Student: What surface of the target does this binder cover?

Tutor: A stretch of strands and loops, together with the faces of neighbouring helices, on an iron dependent repressor DNA binding domain protein from Eubacteriales. The 72-residue minibinder lays its first helix across that surface, with its second helix touching one edge. All structures and binding effects here are computed predictions, not experimental findings.

Student: The target sequence is: MIEKKEIYESGEDYLEAILMLSQTLDRVRAIDIVHKLGYSKPSVSIAMKNLKAKGFVEVIRNTITLTPKGLEIAEKMYERHKWVSEFFKTLGVPEDIATSDACKLEHHFSDETFNTLKKYFSNTEKLKNYIDSY

The binder, our first working design, is: NELIKEIEDEIIIVKQQQRNLDVMARLALKLGSAEEIEAKAKSYNARSKRKGKALRELEKLLEEAKEAERSQ

Structure prediction before any mutation:
Amino acid sequence: MIEKKEIYESGEDYLEAILMLSQTLDRVRAIDIVHKLGYSKPSVSIAMKNLKAKGFVEVIRNTITLTPKGLEIAEKMYERHKWVSEFFKTLGVPEDIATSDACKLEHHFSDETFNTLKKYFSNTEKLKNYIDSY
Amino acid sequence: NELIKEIEDEIIIVKQQQRNLDVMARLALKLGSAEEIEAKAKSYNARSKRKGKALRELEKLLEEAKEAERSQ
Repeated sequence: MIEKKEIYESGEDYLEAILMLSQTLDRVRAIDIVHKLGYSKPSVSIAMKNLKAKGFVEVIRNTITLTPKGLEIAEKMYERHKWVSEFFKTLGVPEDIATSDACKLEHHFSDETFNTLKKYFSNTEKLKNYIDSY
Repeated sequence: NELIKEIEDEIIIVKQQQRNLDVMARLALKLGSAEEIEAKAKSYNARSKRKGKALRELEKLLEEAKEAERSQ
């Protein structure tokens, strides 16, 4: 039996974007999200209402913040983004392509598949050194 | 009371900002080994500490505002 997702990939993009914007902005507003993601202002407005209703964000005096629930998802997506991007770069993919492809893929792993990939490939450098030593 | 609500709203915002900075500090250390990445984690931690100080002041102001309202 496949359990339903609480949030879709577009919602995960928004939550990750809010986390990333907060690296440099003390307060994040809808216009900042429009500029970062390139979506229309009405689309961002609708998404914020939906994410607020589901308990992933708060909107207070035009300031958008992640709730603990939303922050958990944003952290997971950001970590996946960084891991996949670095993995592709290690394989020889140019940085801009590696980063772009990581953005596309980060939403499409089950936790089981992603954690298995991390575990398997965390030993790739060690395995290569072992083989080369013979 | 408008003052109380304004202080309560600011507390919500600052708490969320602090959580965000704590996550960014943790991720900077977890995802990087370069000295530049560690410097980012230190910066996020310093910003988070300042938010913690601001929260304590806001909570004090909130209590004072509530007490003044009860004394009317």

With mutations always in the binder, is binding tighter or looser after D to M at position 9, E to K at position 10 and Q to M at position 17?

Tutor: Looser, by prediction, so the working design stays. Binder D9 and E10 form salt bridges with target R61, E10 also pairs with target R27, and Q17 hydrogen-bonds to the backbone of target D26. The variant cannot be placed reliably. Removing acids beside arginines may hurt, but no single mutation can be blamed.

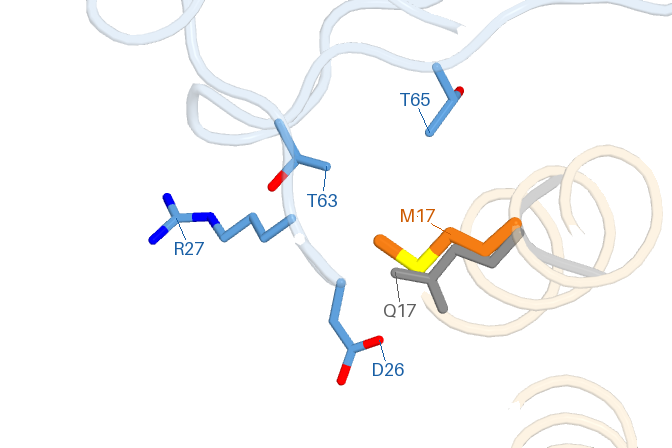
Q to M at position 17 near target D26, R27, T63 and T65, with the old side chain gray, the new one orange and target residues blue. Throughout, dashed lines are the polar contacts of just the one model drawn; only those that persist from model to model count as bonds in the text.

Student: Is a variant with D to L at position 9, R to G at position 19 and R to V at position 47 worth synthesizing for tighter binding?

Tutor: No, it is predicted to bind worse. Originally, D9 meets target I60 and R61, R19 rests against target P68, and R47 hydrogen-bonds to the backbone of target Q23. The variant's placement is too uncertain to describe new contacts. Lost polar bonds and a helix-loosening glycine could both contribute.

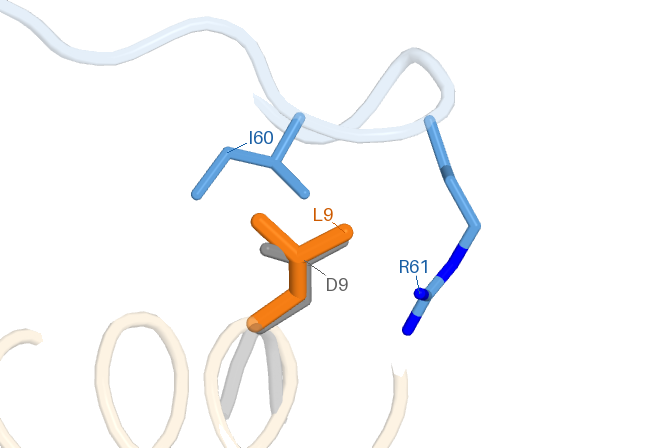
D to L at position 9, beside target I60 and R61.

Student: Would you rate N to T at position 20 as positive, negative or null for affinity?

Tutor: Positive, with a large predicted gain, and this becomes the working design. N20 hydrogen-bonds to target S22, whereas T20 sits against target L71. Binder Q16 also gains contact with target T67. Threonine's methyl group probably suits this partly hydrophobic spot better than an amide does.

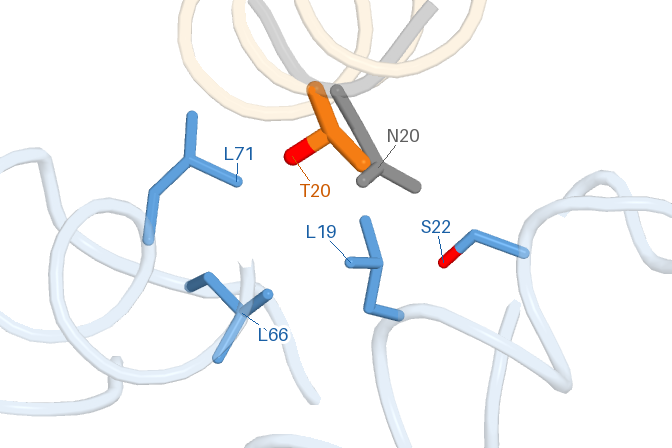
N to T at position 20, among target L19, S22, L66 and L71.

Student: Tighter or looser after K to Q at position 40?

Tutor: Looser in the model, so K40 stays. Neither residue at this second-helix position keeps hold of the target. Binder Q16 loses a hydrogen bond to target T65, but the contacts don't explain how.

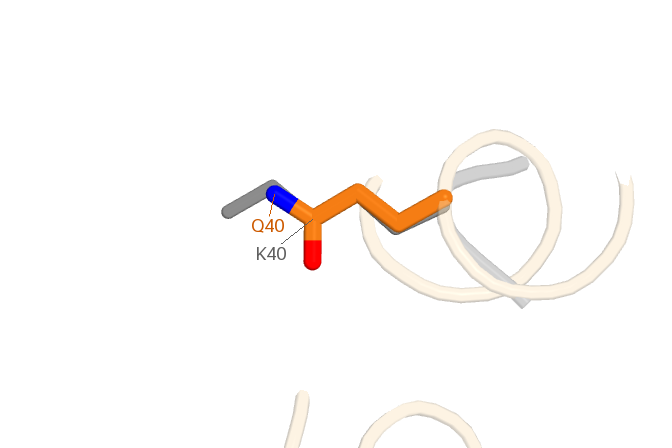
K to Q at position 40, with no target residue close enough to draw.

Student: Is it worth making E to Q at position 10, Q to R at position 16 and R to M at position 19?

Tutor: No, expect weaker binding. Q10 only grazes target R61, giving up salt bridges to it and R27. R16 touches target T65 and P68 but lacks glutamine's hydrogen bond to T65 and contacts with E58 and T67. M19 keeps target P68 and loses L71. Elsewhere, binder E6 and D9 settle against R61, and R47 replaces K51 as partner to target D26, apparently without making up the losses.

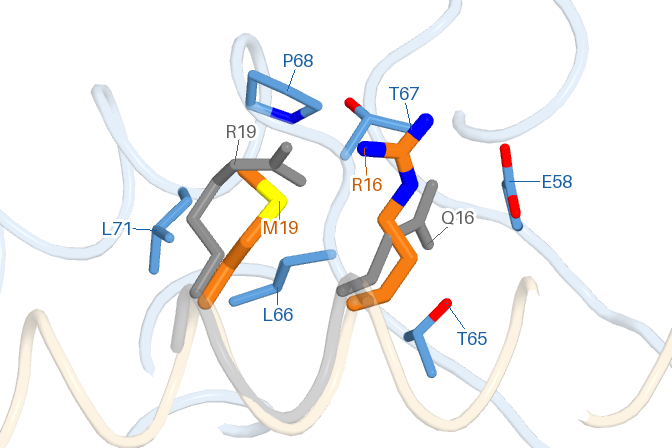
Q to R at position 16 and R to M at position 19, near target E58, T65, T67, P68 and L71.

Student: How would you rate K to T at position 30?

Tutor: Negative for predicted affinity. K30 forms a salt bridge with target E79, which the short, neutral threonine cannot replace. That loss probably outweighs a new contact between binder Q16 and target L66.

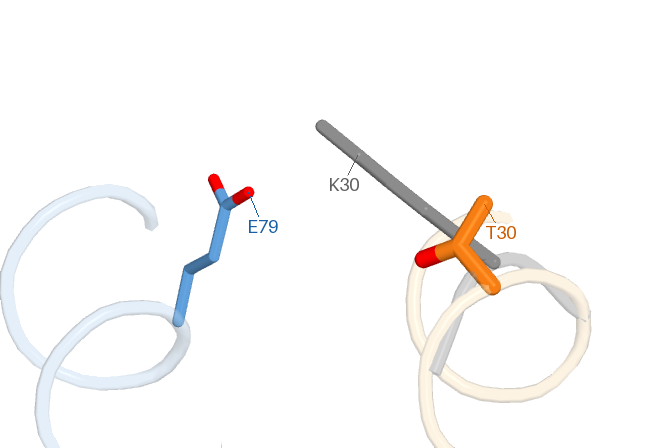
K to T at position 30, beside target E79.

Student: Tighter or looser after Y to Q at position 44?

Tutor: Much looser, the prediction says. From the second helix, Y44 lies against target Q23, which Q44 hardly reaches. The broad ring may supply important packing, and perhaps braces the binder's helices too.

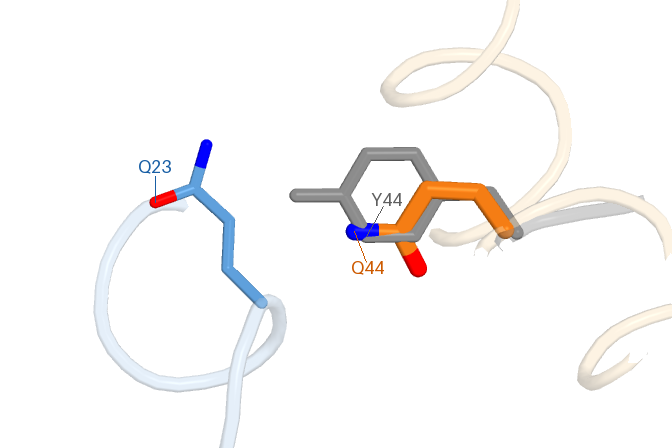
Y to Q at position 44, beside target Q23.

Student: Should I synthesize E to Y at position 10, T to L at position 20 and Y to N at position 44 together?

Tutor: No, computed binding is far worse. The mutations replace the acid pairing with target R27 and R61, the threonine against target L71 and the ring against target Q23. No dependable bound arrangement emerges. Losing Y44 is a reasonable suspect, though leucine might also crowd position 20.

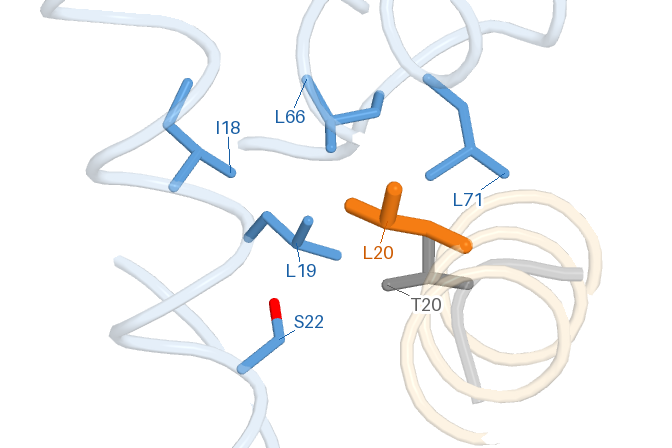
T to L at position 20, laid onto the earlier design's pose, among target I18, L19, S22, L66 and L71.

Student: Positive, negative or null for I to V at position 13, R to L at position 26 and L to V at position 27?

Tutor: Negative, as modelled. V13 keeps target I60 but loses T63, and L26 gives up the salt bridge to target E75. V27 touches target Y78 and E79 instead of E75 and Y78, while binder L31 loses Y78. Thinner packing and the missing charge pair may both matter.

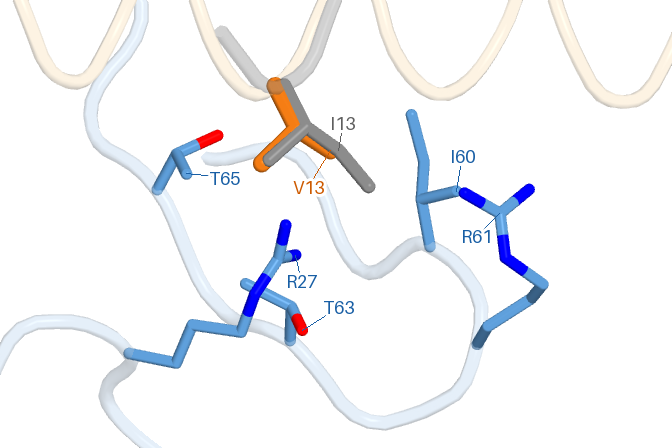
I to V at position 13, near target R27, I60, R61, T63 and T65.

Student: Tighter or looser after E to R at position 6, D to E at position 9 and A to P at position 34?

Tutor: Tighter by prediction, and all three enter the working design. R6 lies against target R61 despite their like charges, where E6 only brushes it. E9 keeps aspartate's contacts with target I60 and R61, and binder E2 takes over E10's salt bridge to R61. Position 34, in the second helix, has no lasting target contact either way. Glutamate's longer reach or proline's rigidity might help, but their effects aren't separated.

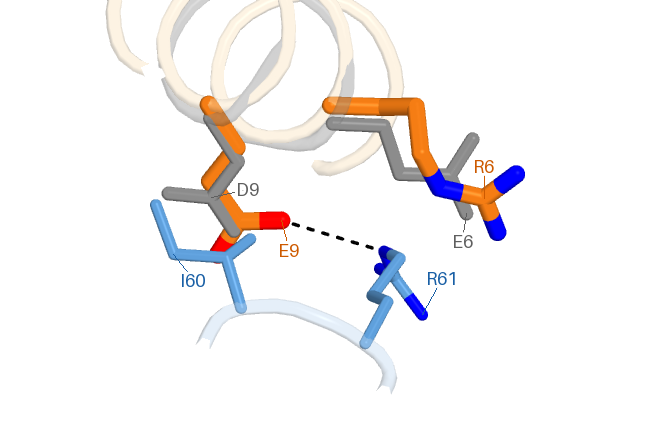
D to E at position 9 and E to R at position 6, beside target I60 and R61.

Student: Is Q to L at position 17 worth synthesizing?

Tutor: Probably not; predicted binding looks unchanged, so Q17 stays. Leucine exchanges the hydrogen bond to target D26's backbone for contact with target T65, perhaps an even trade. Target R61 pairs with binder E10 again instead of E2.

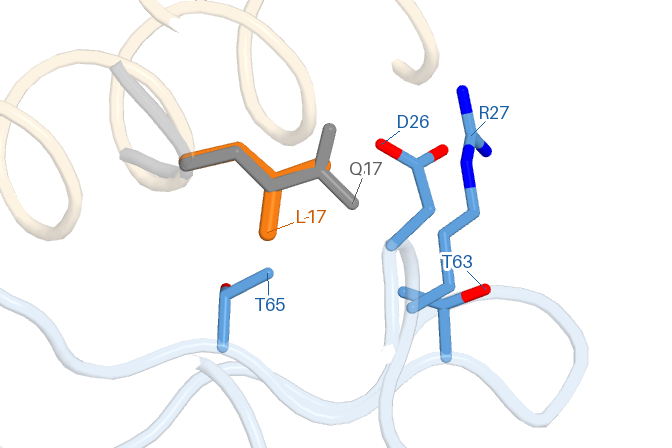
Q to L at position 17, near target D26, R27, T63 and T65.

Student: How do you rate E to A at position 67?

Tutor: Null is the expectation, and it isn't kept. Neither side chain at this second-helix position engages the target consistently. Binder E2 loses its bridge to target R61 at no apparent cost.

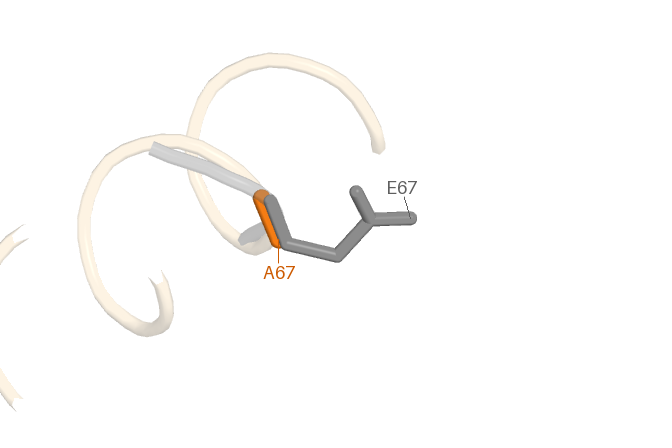
E to A at position 67, with no target residue close enough to draw.

Student: Tighter or looser after V to A at position 23?

Tutor: Neither, really, in the model, so V23 stays. Alanine still meets target L71 and E75, suggesting that a methyl group is enough here. Target R61 again switches from binder E2 to E10.

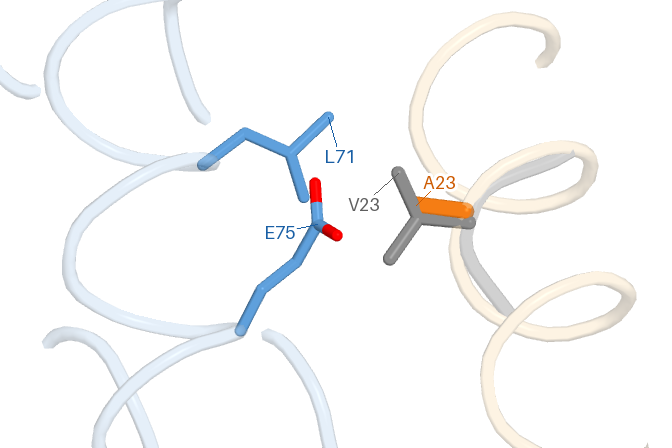
V to A at position 23, beside target L71 and E75.

Student: Is it worth combining R to E at position 19, V to A at position 23 and L to H at position 31?

Tutor: Probably not; computed binding is about the same, and the working design stands. R19's contact with target P68 fades to E19's light touch on P68 and L71. A23 keeps valine's partners, while H31 retains target E79 and K82 but loses Y78. Binder E2 and L27 also lose target R61 and E75, respectively. The interface seems to tolerate this combination.

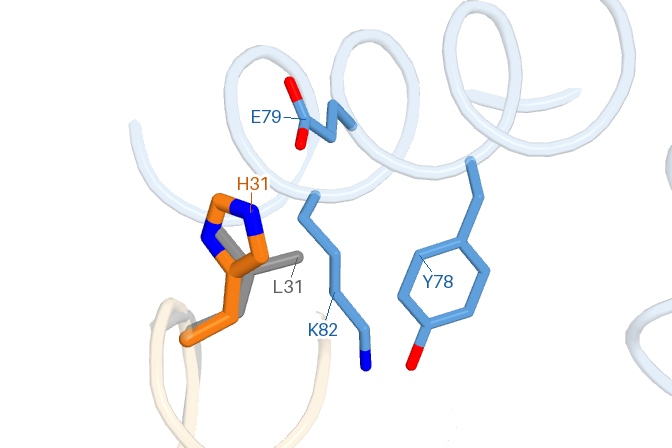
L to H at position 31, near target Y78, E79 and K82.

Student: What rating does Q to R at position 16 get on its own?

Tutor: Negative for predicted affinity. Q16 hydrogen-bonds to target T65 and fits against T65 and T67. Arginine loses that bond and shifts to target T65 and P68, while binder T20 loses target L71. The longer side chain may disturb how this stretch of helix sits.

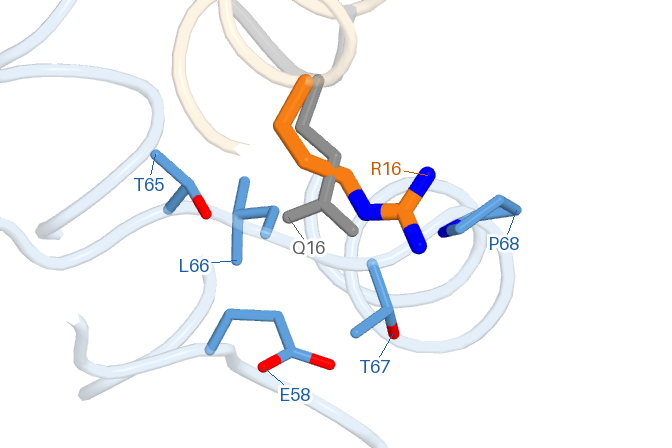
Q to R at position 16, near target E58, T65, L66, T67 and P68.

Student: Tighter or looser after R to E at position 6, T to A at position 20 and K to R at position 51?

Tutor: Looser, as predicted, so none is kept. E6 only skims target R61, and A20 exchanges threonine's firm contact with target L71 for glancing ones with L19, S22 and L71. R51 loses the salt bridge to target D26, merely brushing it, S22 and L25. Binder Q16 and R19 lose target T67 and P68, although binder M24 and L27 gain target Y78 and E79, and E10 replaces E2 at R61. Alanine may underfill its site, but that isn't isolated.

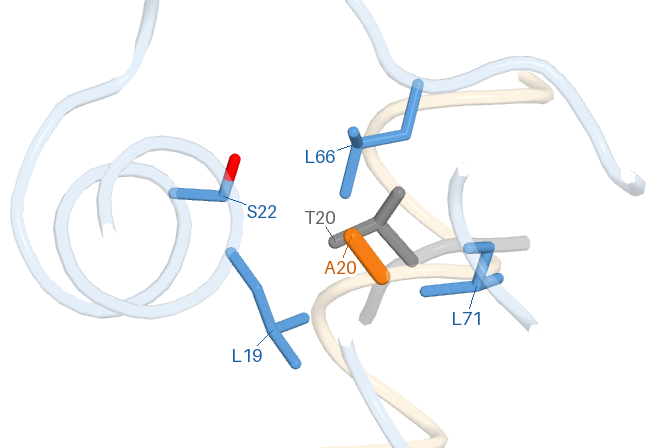
T to A at position 20, among target L19, S22, L66 and L71.

Student: Which design comes out best overall?

Tutor: The one carrying E to R at position 6, D to E at position 9, N to T at position 20 and A to P at position 34. It is predicted to bind far better than the start, with a confidently modelled interface.

Its sequence is: NELIKRIEEEIIIVKQQQRTLDVMARLALKLGSPEEIEAKAKSYNARSKRKGKALRELEKLLEEAKEAERSQ

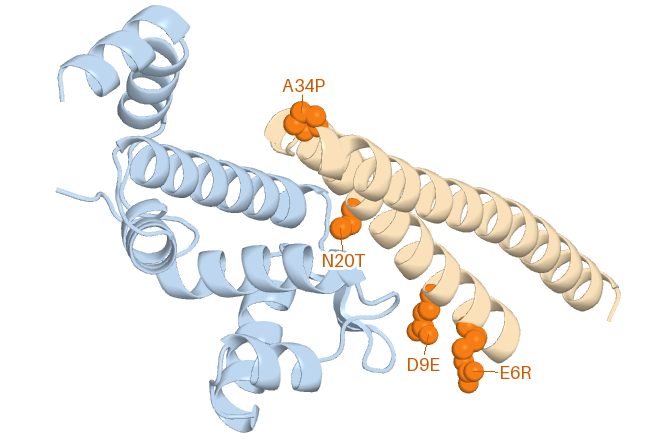
The final complex, with the target pale blue, the binder pale orange and side chains that differ from the start as orange spheres.

Student: So what does this target want from a binder?

Tutor: The predictions most clearly favor compact threonine at position 20 against target L71, tyrosine at 44 against target Q23, hydrogen-bonding glutamine at 16 by target T65, and lysine at 30 opposite target E79.

Around these, the favored design matches charges: binder E2, E9 and E10 face the patch formed by target R61 and R27, while binder R26 and K51 face target E75 and D26. Hydrophobic binder I12 and I13 cover target I60, and binder M24, L27 and L31 line the target's helices. These individual contributions are less certain, and R6, E9 and P34 are supported only as a set.

Positions 17, 23 and 67 tolerate the lone mutations tried, as do 19 and 31 in one combination. The predictions argue against arginine at 16, losing the ring at 44 or removing the charge at 30, and more tentatively against stripping the acids at 9 and 10 or putting leucine or alanine at 20.